The starting design is a nanobody modelled against a nucleotidyltransferase domain-containing protein from Thermococcus. Its CDR loops and part of its framework cover a target helix, while CDR3 reaches across to a neighbouring strand.

Starting nanobody: EVQLVESGGGLVQPGRSLTLSCAASGFSVSNLDVGWYRQAPGKQRELVAAIDSYGIRYADSVKGRFTISRDNAKNSIYLQMNSLRPEDTALYYCAALLKIGPRRFLYWGQGTQVTVSS

Target: MPVIPRDELLGILREVKGKLKELLGDDLVEVILFGSYARGEAREGSDVDVLVITRRRLTPEEDWELGELMTDLVLKYGVVVSLVVYPKREEPKDPFFLTAMEEGIKV

Predicted structure:
């Protein structure tokens, strides 16, 4: 799929955040764009990498609904979004998480 | 290549039974969350049966009538539908939810039509 302009992408991601808020309520902490789109390095075929920080682990029912959301984004926008779900930790040490926070753009 | 292929749908009278089958290829279903969705015309998709980390779960509308099962040797998922009602008319999709660390992937089949005529 072609590279999505940043303004259009942020509009799509605000819709995603709204749906995540409906699903998770106050357990949704933050939605962060990271990866090649956040760095301005996206090219044709790049996935849209999105970090979803939560107050807790998701239930199986919530995991199914998250999968439905990802499928709907492909059907509606032709956008493959890679959602990465992380429960908030007091002292995060995962290099992947720390890198995503460092380069990320809050949605 | 990952594929899920449903079969076994058809036209049946109310009160009858059907068994839906879903053959998976390109991945194993043995340790995945698997399920069946349905979508009736003009309605949202509905998860009607699932095997996941909470065990086997059913939507209230199908409890006692539908049974989901998994055959790991055949890499297949089944939905036994008994006592069918007109409101069960829908396109039925097999689904598998793959979780790799924090990432989620949902795979769907093309669906098989079930029509229960009254």
């Amino acid at each position: 799929m072609p590279v999505i302009p940043r303004d259009e992408l942020l509009g799509i991601l605000r819709e995603v955040k709204g749906k995540l808020k409906e699903l998770l309520g106050d357990d949704l902490v933050e939605v962060i764009l990271f990866g090649s789109y956040a760095r301005g390095e996206a090219r044709e075929g790049s996935d849209v990498d999105v970090l979803v920080i939560t107050r807790r682990r998701l239930t199986p029912e919530e995991d199914w609904e998250l999968g439905e959301l990802m499928t709907d984004l492909v059907l509606k926008y032709g956008v493959v979004v890679s959602l990465v779900v992380y429960p908030k930790r007091e002292e995060p040490k995962d290099p992947f998480f720390l890198t995503a926070m460092e380069e990320g753009i809050k949605v | 290549e990952v594929q899920l292929v449903e079969s076994g749908g058809g036209l049946v009278q109310p009160g009858r039974s059907l068994t839906l089958s879903c053959a998976a290829s390109g991945f194993s279903v043995s340790n995945l969350d698997v399920g069946w969705y349905r979508q009736a015309p003009g309605k949202q998709r509905e998860l009607v049966a699932a095997i996941d980390s909470y065990g086997i779960r059913y939507a209230d509308s199908v409890k006692g009538r539908f049974t989901i099962s998994r055959d790991n040797a055949k890499n297949s998922i089944y939905l036994q539908m008994n006592s069918l009602r007109p409101e069960d008319t829908a396109l039925y999709y097999c689904a598998a939810l793959l979780k790799i660390g924090p990432r989620r992937f949902l795979y769907w089949g093309q669906g098989t039509q079930v029509t229960v005529s009254s």

The target's Trp64 nestles among binder residues including Tyr37, Leu47, Ala50 and Leu97. The binder's Lys99 and Arg104 form salt bridges with target Asp63, and its Pro102 makes a backbone hydrogen bond with target Val85. Numbering is sequential along each chain, not by an antibody scheme. Every structure and effect on binding here is computed, with no experiment behind it.

## Step 1: position 53

Q: What happens on mutating Ser53 to Ile in the binder's CDR2?

A: The variant ranks worse than the starting design, which remains the current lead. Ser53 only grazes target Pro60, and with Ile the nanobody cannot be placed reliably. So slight a contact does not explain the loss.

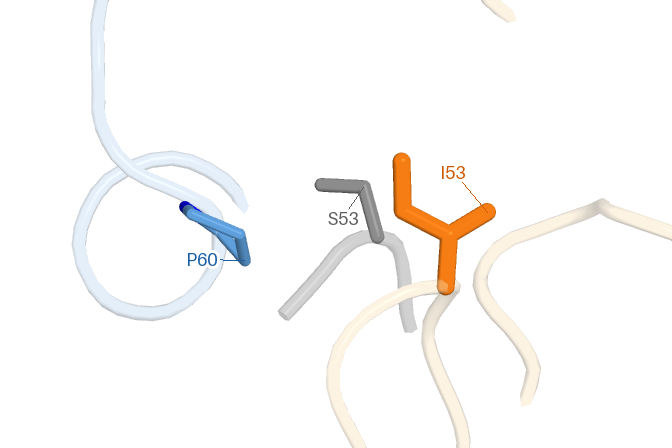
Ser53 to Ile beside target Pro60, with the old side chain gray, the new one orange and the target blue. The close-ups each come from a single predicted structure, whose polar contacts are dashed; the text goes by what most predictions agree on, which may be fewer bonds.

## Step 2: positions 57 and 99

Q: How do Arg57 to Leu in CDR2 and Lys99 to Glu in CDR3 fare together?

A: Predicted affinity falls sharply, and the binding mode becomes uncertain. Arg57 only skims the target here, but Lys99 pairs with target Asp63. Glu would plausibly turn that attraction into repulsion, though the two mutations cannot be judged separately.

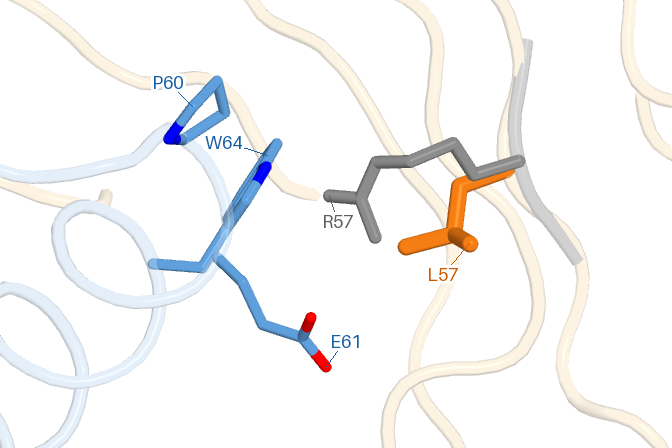
Arg57 to Leu, overlaid on the earlier pose, with target Pro60, Glu61 and Trp64.

## Step 3: position 54

Q: What does Tyr54 to Gly do in CDR2?

A: Computed binding goes up, and this becomes the current lead. The Tyr ring rests against target Pro60, whereas Gly hardly reaches it. Lost contact does not account for a gain; perhaps the loop settles more easily without the ring.

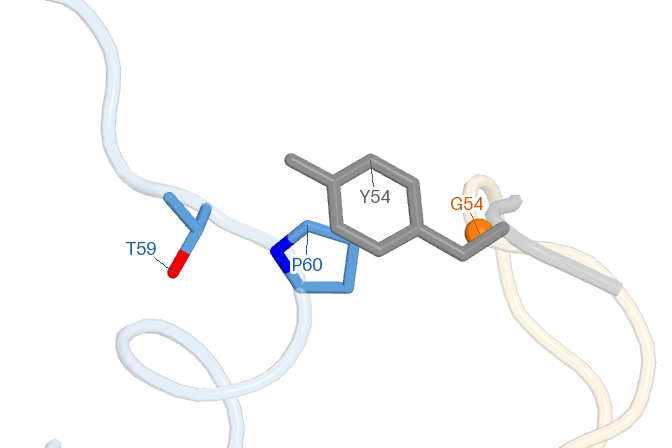
Tyr54 to Gly near target Thr59 and Pro60.

## Step 4: positions 57 and 97

Q: With Gly54 in place, what follows from Arg57 to Met plus Leu97 to Glu in CDR3?

A: The pair ranks far worse and yields no dependable pose. In the current lead, Arg57 has a salt bridge to target Glu61, and Leu97 lies against target Asp63 and Trp64. Removing a positive charge and adding a negative one could each hurt beside this acidic helix.

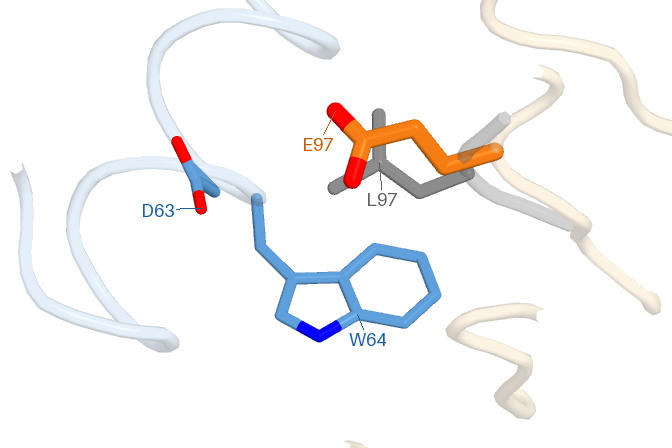
Leu97 to Glu, overlaid on the earlier pose, with target Asp63 and Trp64.

## Step 5: positions 33 and 106

Q: What if two side chains shrink, Asp33 to Gly in CDR1 and Leu106 to Val in CDR3?

A: Computed binding goes down steeply, leaving the nanobody's placement in doubt. Both original residues touch target Trp64, and Leu106 also meets target Gly67. Lost packing may outweigh any relief from removing Asp33's charge near target Asp63, but neither mutation is tested alone.

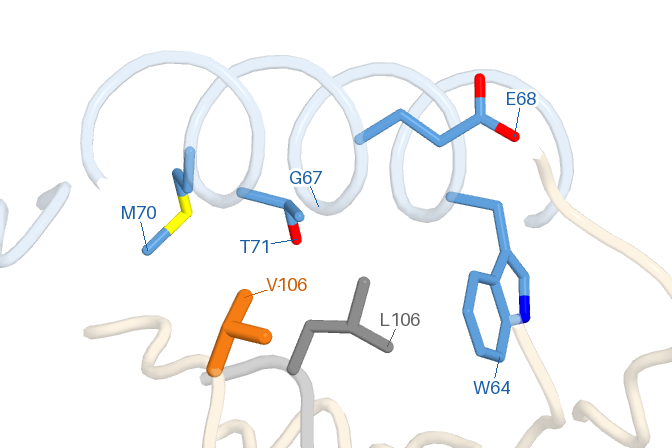
Leu106 to Val among target residues including Trp64, Gly67 and Glu68.

## Step 6: position 104

Q: How does the design respond to Arg104 to Tyr in CDR3?

A: It ranks far worse, with no trustworthy pose. Arg104 links helix and strand through a salt bridge to target Asp63, contact with target Val85 and a backbone hydrogen bond to target Leu83. A rigid, neutral ring probably cannot replace that long, charged side chain.

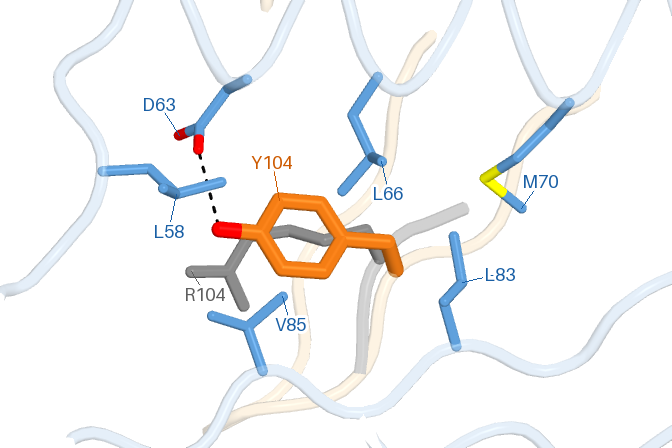
Arg104 to Tyr with target Asp63, Leu83, Val85 and their neighbours.

## Step 7: position 103

Q: And next door, what comes of Arg103 to Ile?

A: Predicted affinity is about level, so the current lead keeps Arg. Arg103 hydrogen-bonds to target Ser82 and leans on target Val84 and Phe96. Ile instead touches target Met70 and Ser82, while binder Ala95 loses contact with target Trp64. The new packing seems to offset the losses.

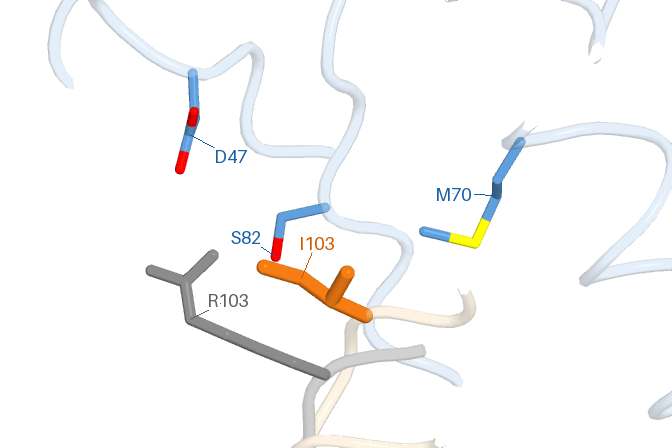
Arg103 to Ile near target Asp47, Met70 and Ser82, with the old binder overlaid on the new pose.

## Step 8: position 97

Q: What is the effect of Leu97 to Gln?

A: The variant ranks about the same and is not carried forward. Gln keeps Leu's contact with target Trp64 but not with Asp63. Binder Arg45 gains a salt bridge to target Glu68, and binder Arg104 reaches target Leu66 and Met70, apparently balancing losses that include the backbone bond to target Val85.

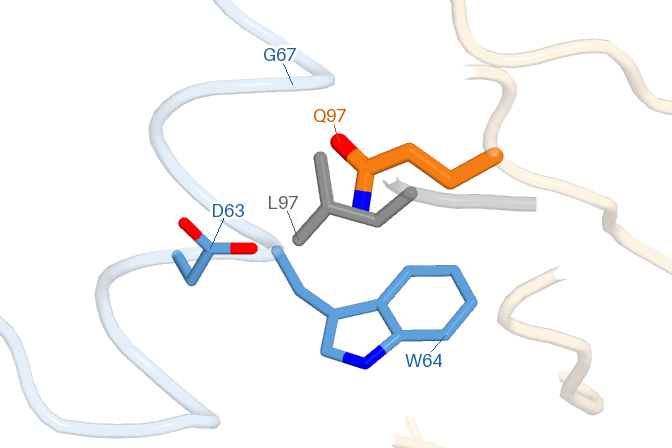
Leu97 to Gln beside target Asp63, Trp64 and Gly67.

## Step 9: position 106

Q: What does a swap between isomers, Leu106 to Ile, do?

A: Predicted affinity rises, and Ile106 joins Gly54 in the current lead. Both isomers sit against target Trp64 and Gly67, but binder Trp108 now regains a hydrogen bond to target Thr71 seen in the starting design. Moving the branch while keeping the hydrophobic bulk may seat this stretch better on the helix.

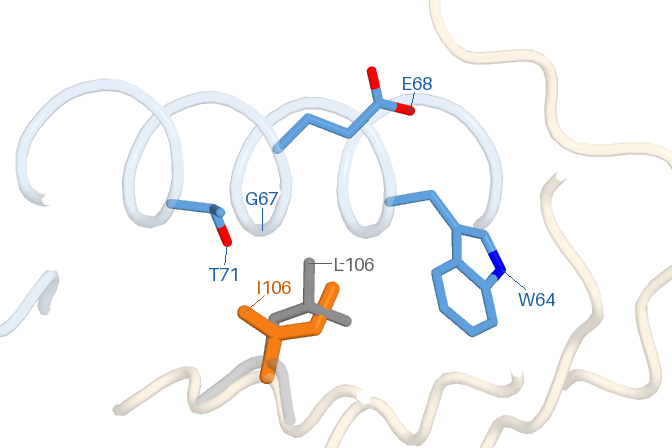
Leu106 to Ile with target Trp64, Gly67, Glu68 and Thr71.

## Step 10: position 57

Q: Where does Arg57 to Tyr leave the design?

A: It ranks worse. In this lead, Arg57 lies along target Glu61 and forms a salt bridge with it, whereas Tyr finds no lasting contact. Losing a positive charge near an acidic surface may be part of the cost.

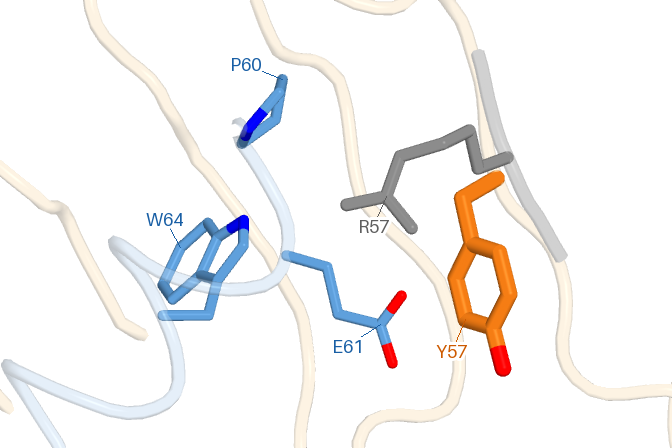
Arg57 to Tyr near target Pro60, Glu61 and Trp64.

## Step 11: position 97

Q: How does an aromatic mutation, Leu97 to Tyr, turn out?

A: Computed binding goes down a long way. Tyr meets target Gly67 and Met70 instead of Asp63 and Trp64, and the nanobody shifts. Binder Tyr37 loses its hold on target Trp64 and its hydrogen bond to target Glu68. The ring is probably too large for a space that accepts Leu or Gln.

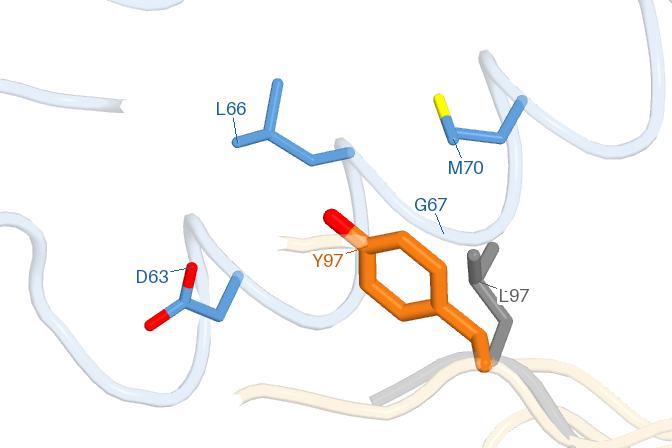
Leu97 to Tyr near target Asp63, Leu66, Gly67 and Met70, with the old binder overlaid on the new pose.

## Step 12: position 50

Q: What about Ala50 to Tyr in CDR2?

A: Predicted affinity falls heavily, and no clear binding mode emerges. The methyl group of Ala50 sits directly against target Trp64, so a much larger side chain likely takes up room that the tryptophan needs.

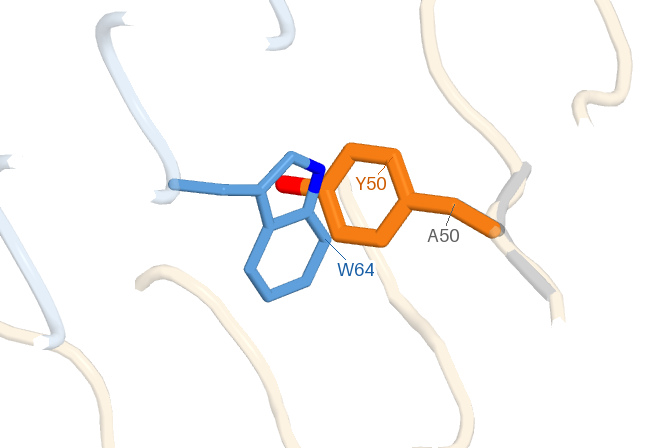
Ala50 to Tyr, overlaid on the earlier pose, with target Trp64.

## Step 13: position 52

Q: What results from Asp52 to Ile, also in CDR2?

A: The design ranks far worse. Both residues touch target Pro60, but Ile replaces Asp's hydrogen bond to target Trp64 with nonpolar contact. The bond from binder Trp108 to target Thr71 also disappears. This suggests that a polar partner for the tryptophan helps align the interface.

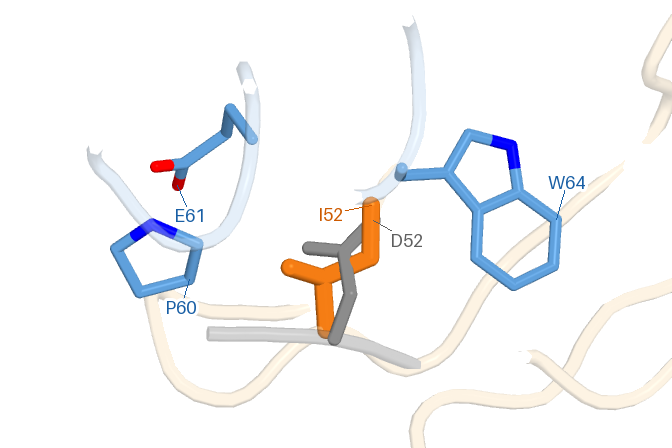
Asp52 to Ile near target Pro60, Glu61 and Trp64, with the old binder overlaid on the new pose.

## Step 14: positions 34 and 102

Q: How do Val34 to Leu in CDR1 and Pro102 to Phe in CDR3 fare together?

A: The variant ranks better, and both mutations enter the current lead. Phe102 keeps the backbone bond to target Val85 and trades Pro's contact with target Val84 for a patch of target Val85, Tyr86, Pro87 and Phe96, a natural setting for an aromatic ring. Binder residue 34 only brushes target Trp64 either way, while binder Asp33 and Ile106 ease away from it. Phe looks the likelier contributor, but its effect is not isolated.

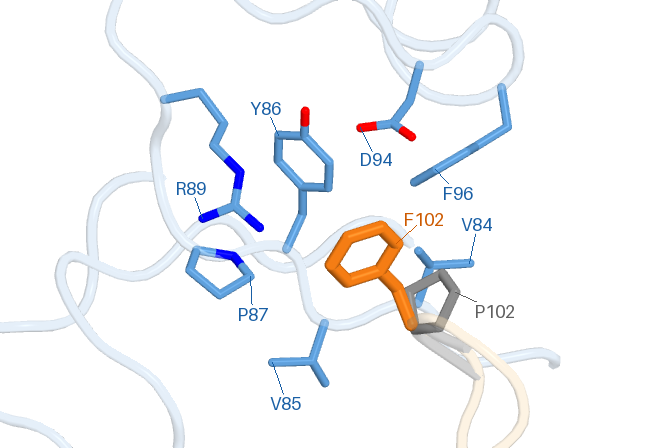
Pro102 to Phe among target residues including Val85, Tyr86, Pro87 and Phe96.

## Step 15: positions 57 and 102

Q: What happens when Arg57 to Tyr accompanies Phe102 to Met?

A: Predicted affinity falls sharply, and the pose moves. Met102 sits by target Ser82 and Val84, its backbone bonding to target Leu83 instead of Val85. Tyr57 hydrogen-bonds to target Glu61, which Arg only grazes in this lead, but binder Asp52 loses target Pro60 and Trp64. Either mutation could drive the slip.

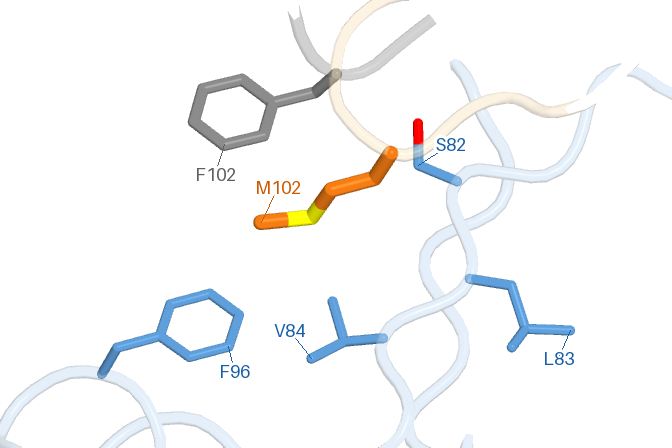
Phe102 to Met near target Ser82, Leu83, Val84 and Phe96, with the old binder overlaid on the new pose.

## Step 16: positions 34 and 102

Q: What do Leu34 to His and Phe102 to Asn do jointly?

A: Computed binding goes down by a wide margin. Asn102 retains the backbone bond and contact with target Val85 but leaves target Tyr86, Pro87 and Phe96 uncovered. That lost packing is a plausible cause, although His34, still marginal to target Trp64, could disturb the nanobody itself.

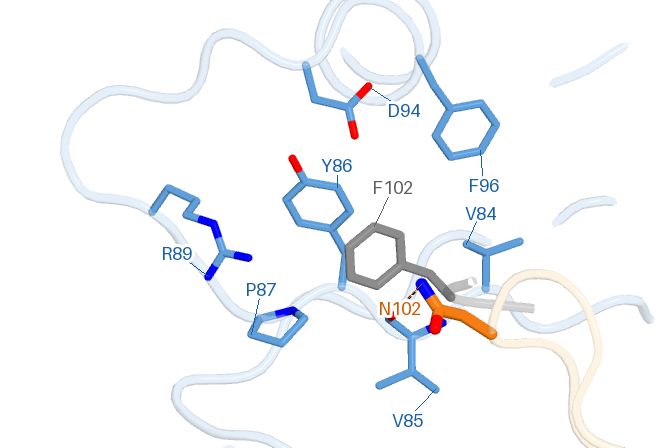
Phe102 to Asn among target residues including Val85, Tyr86, Pro87 and Phe96.

## Step 17: position 57

Q: How does Arg57 to Tyr alone behave with Leu34 and Phe102 present?

A: It ranks worse. Tyr hydrogen-bonds to target Glu61, where Arg makes only glancing contact, but the nanobody shifts: its Asp52 leaves target Pro60 and Trp64, and its Phe102 backbone switches from target Val85 to Leu83. Tyr57 is thus enough to produce a slip like that of step 15, and the larger loss there suggests an added cost from Met102.

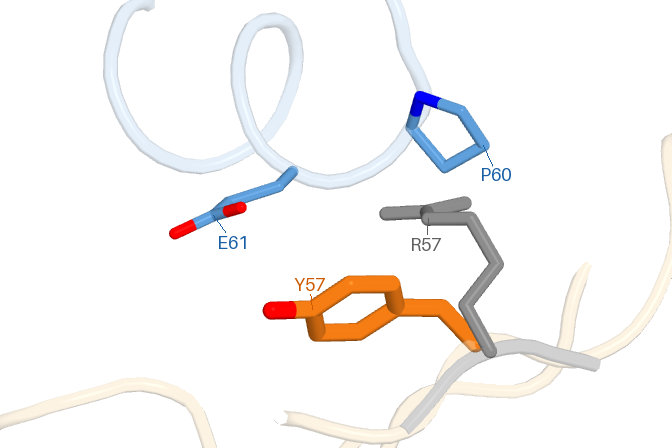
Arg57 to Tyr near target Pro60 and Glu61, with the old binder overlaid on the new pose.

## The resulting design

The best design comes from step 14 and carries Val34 to Leu, Tyr54 to Gly, Pro102 to Phe and Leu106 to Ile. It ranks far better than the start, and its interface is predicted with confidence.

Final nanobody: EVQLVESGGGLVQPGRSLTLSCAASGFSVSNLDLGWYRQAPGKQRELVAAIDSGGIRYADSVKGRFTISRDNAKNSIYLQMNSLRPEDTALYYCAALLKIGFRRFIYWGQGTQVTVSS

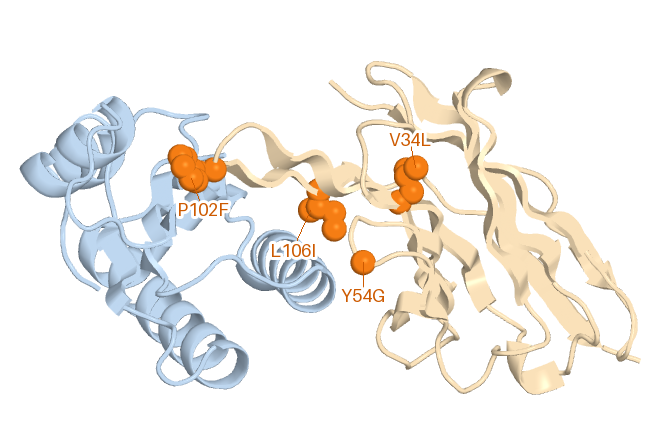
The final complex, with the target pale blue, the binder pale orange and the side chains that differ from the start as orange spheres.

On the target's helix, the predictions favor a close fit around Trp64: binder Tyr37 and Leu47 as walls, small Ala50 and Ala95, a medium-sized neutral residue at 97, and Asp52 as a hydrogen-bond partner. They also favor keeping the binder's positive Lys99 and Arg104 beside target Asp63, Arg57 near target Glu61, Ile106 over target Gly67 and Trp108 against target Thr71.

On the strand, they favor a backbone bond from binder position 102 to target Val85, with an aromatic side chain covering target Tyr86, Pro87 and Phe96. Binder position 54 needs no side chain, and 103 accepts Ile as well as Arg.

The predictions argue against Tyr at binder positions 50, 57, 97 and 104, and against Ile at 52 and 53. Added negative charge near target Asp63 also looks unfavorable, though that evidence comes only from paired mutations.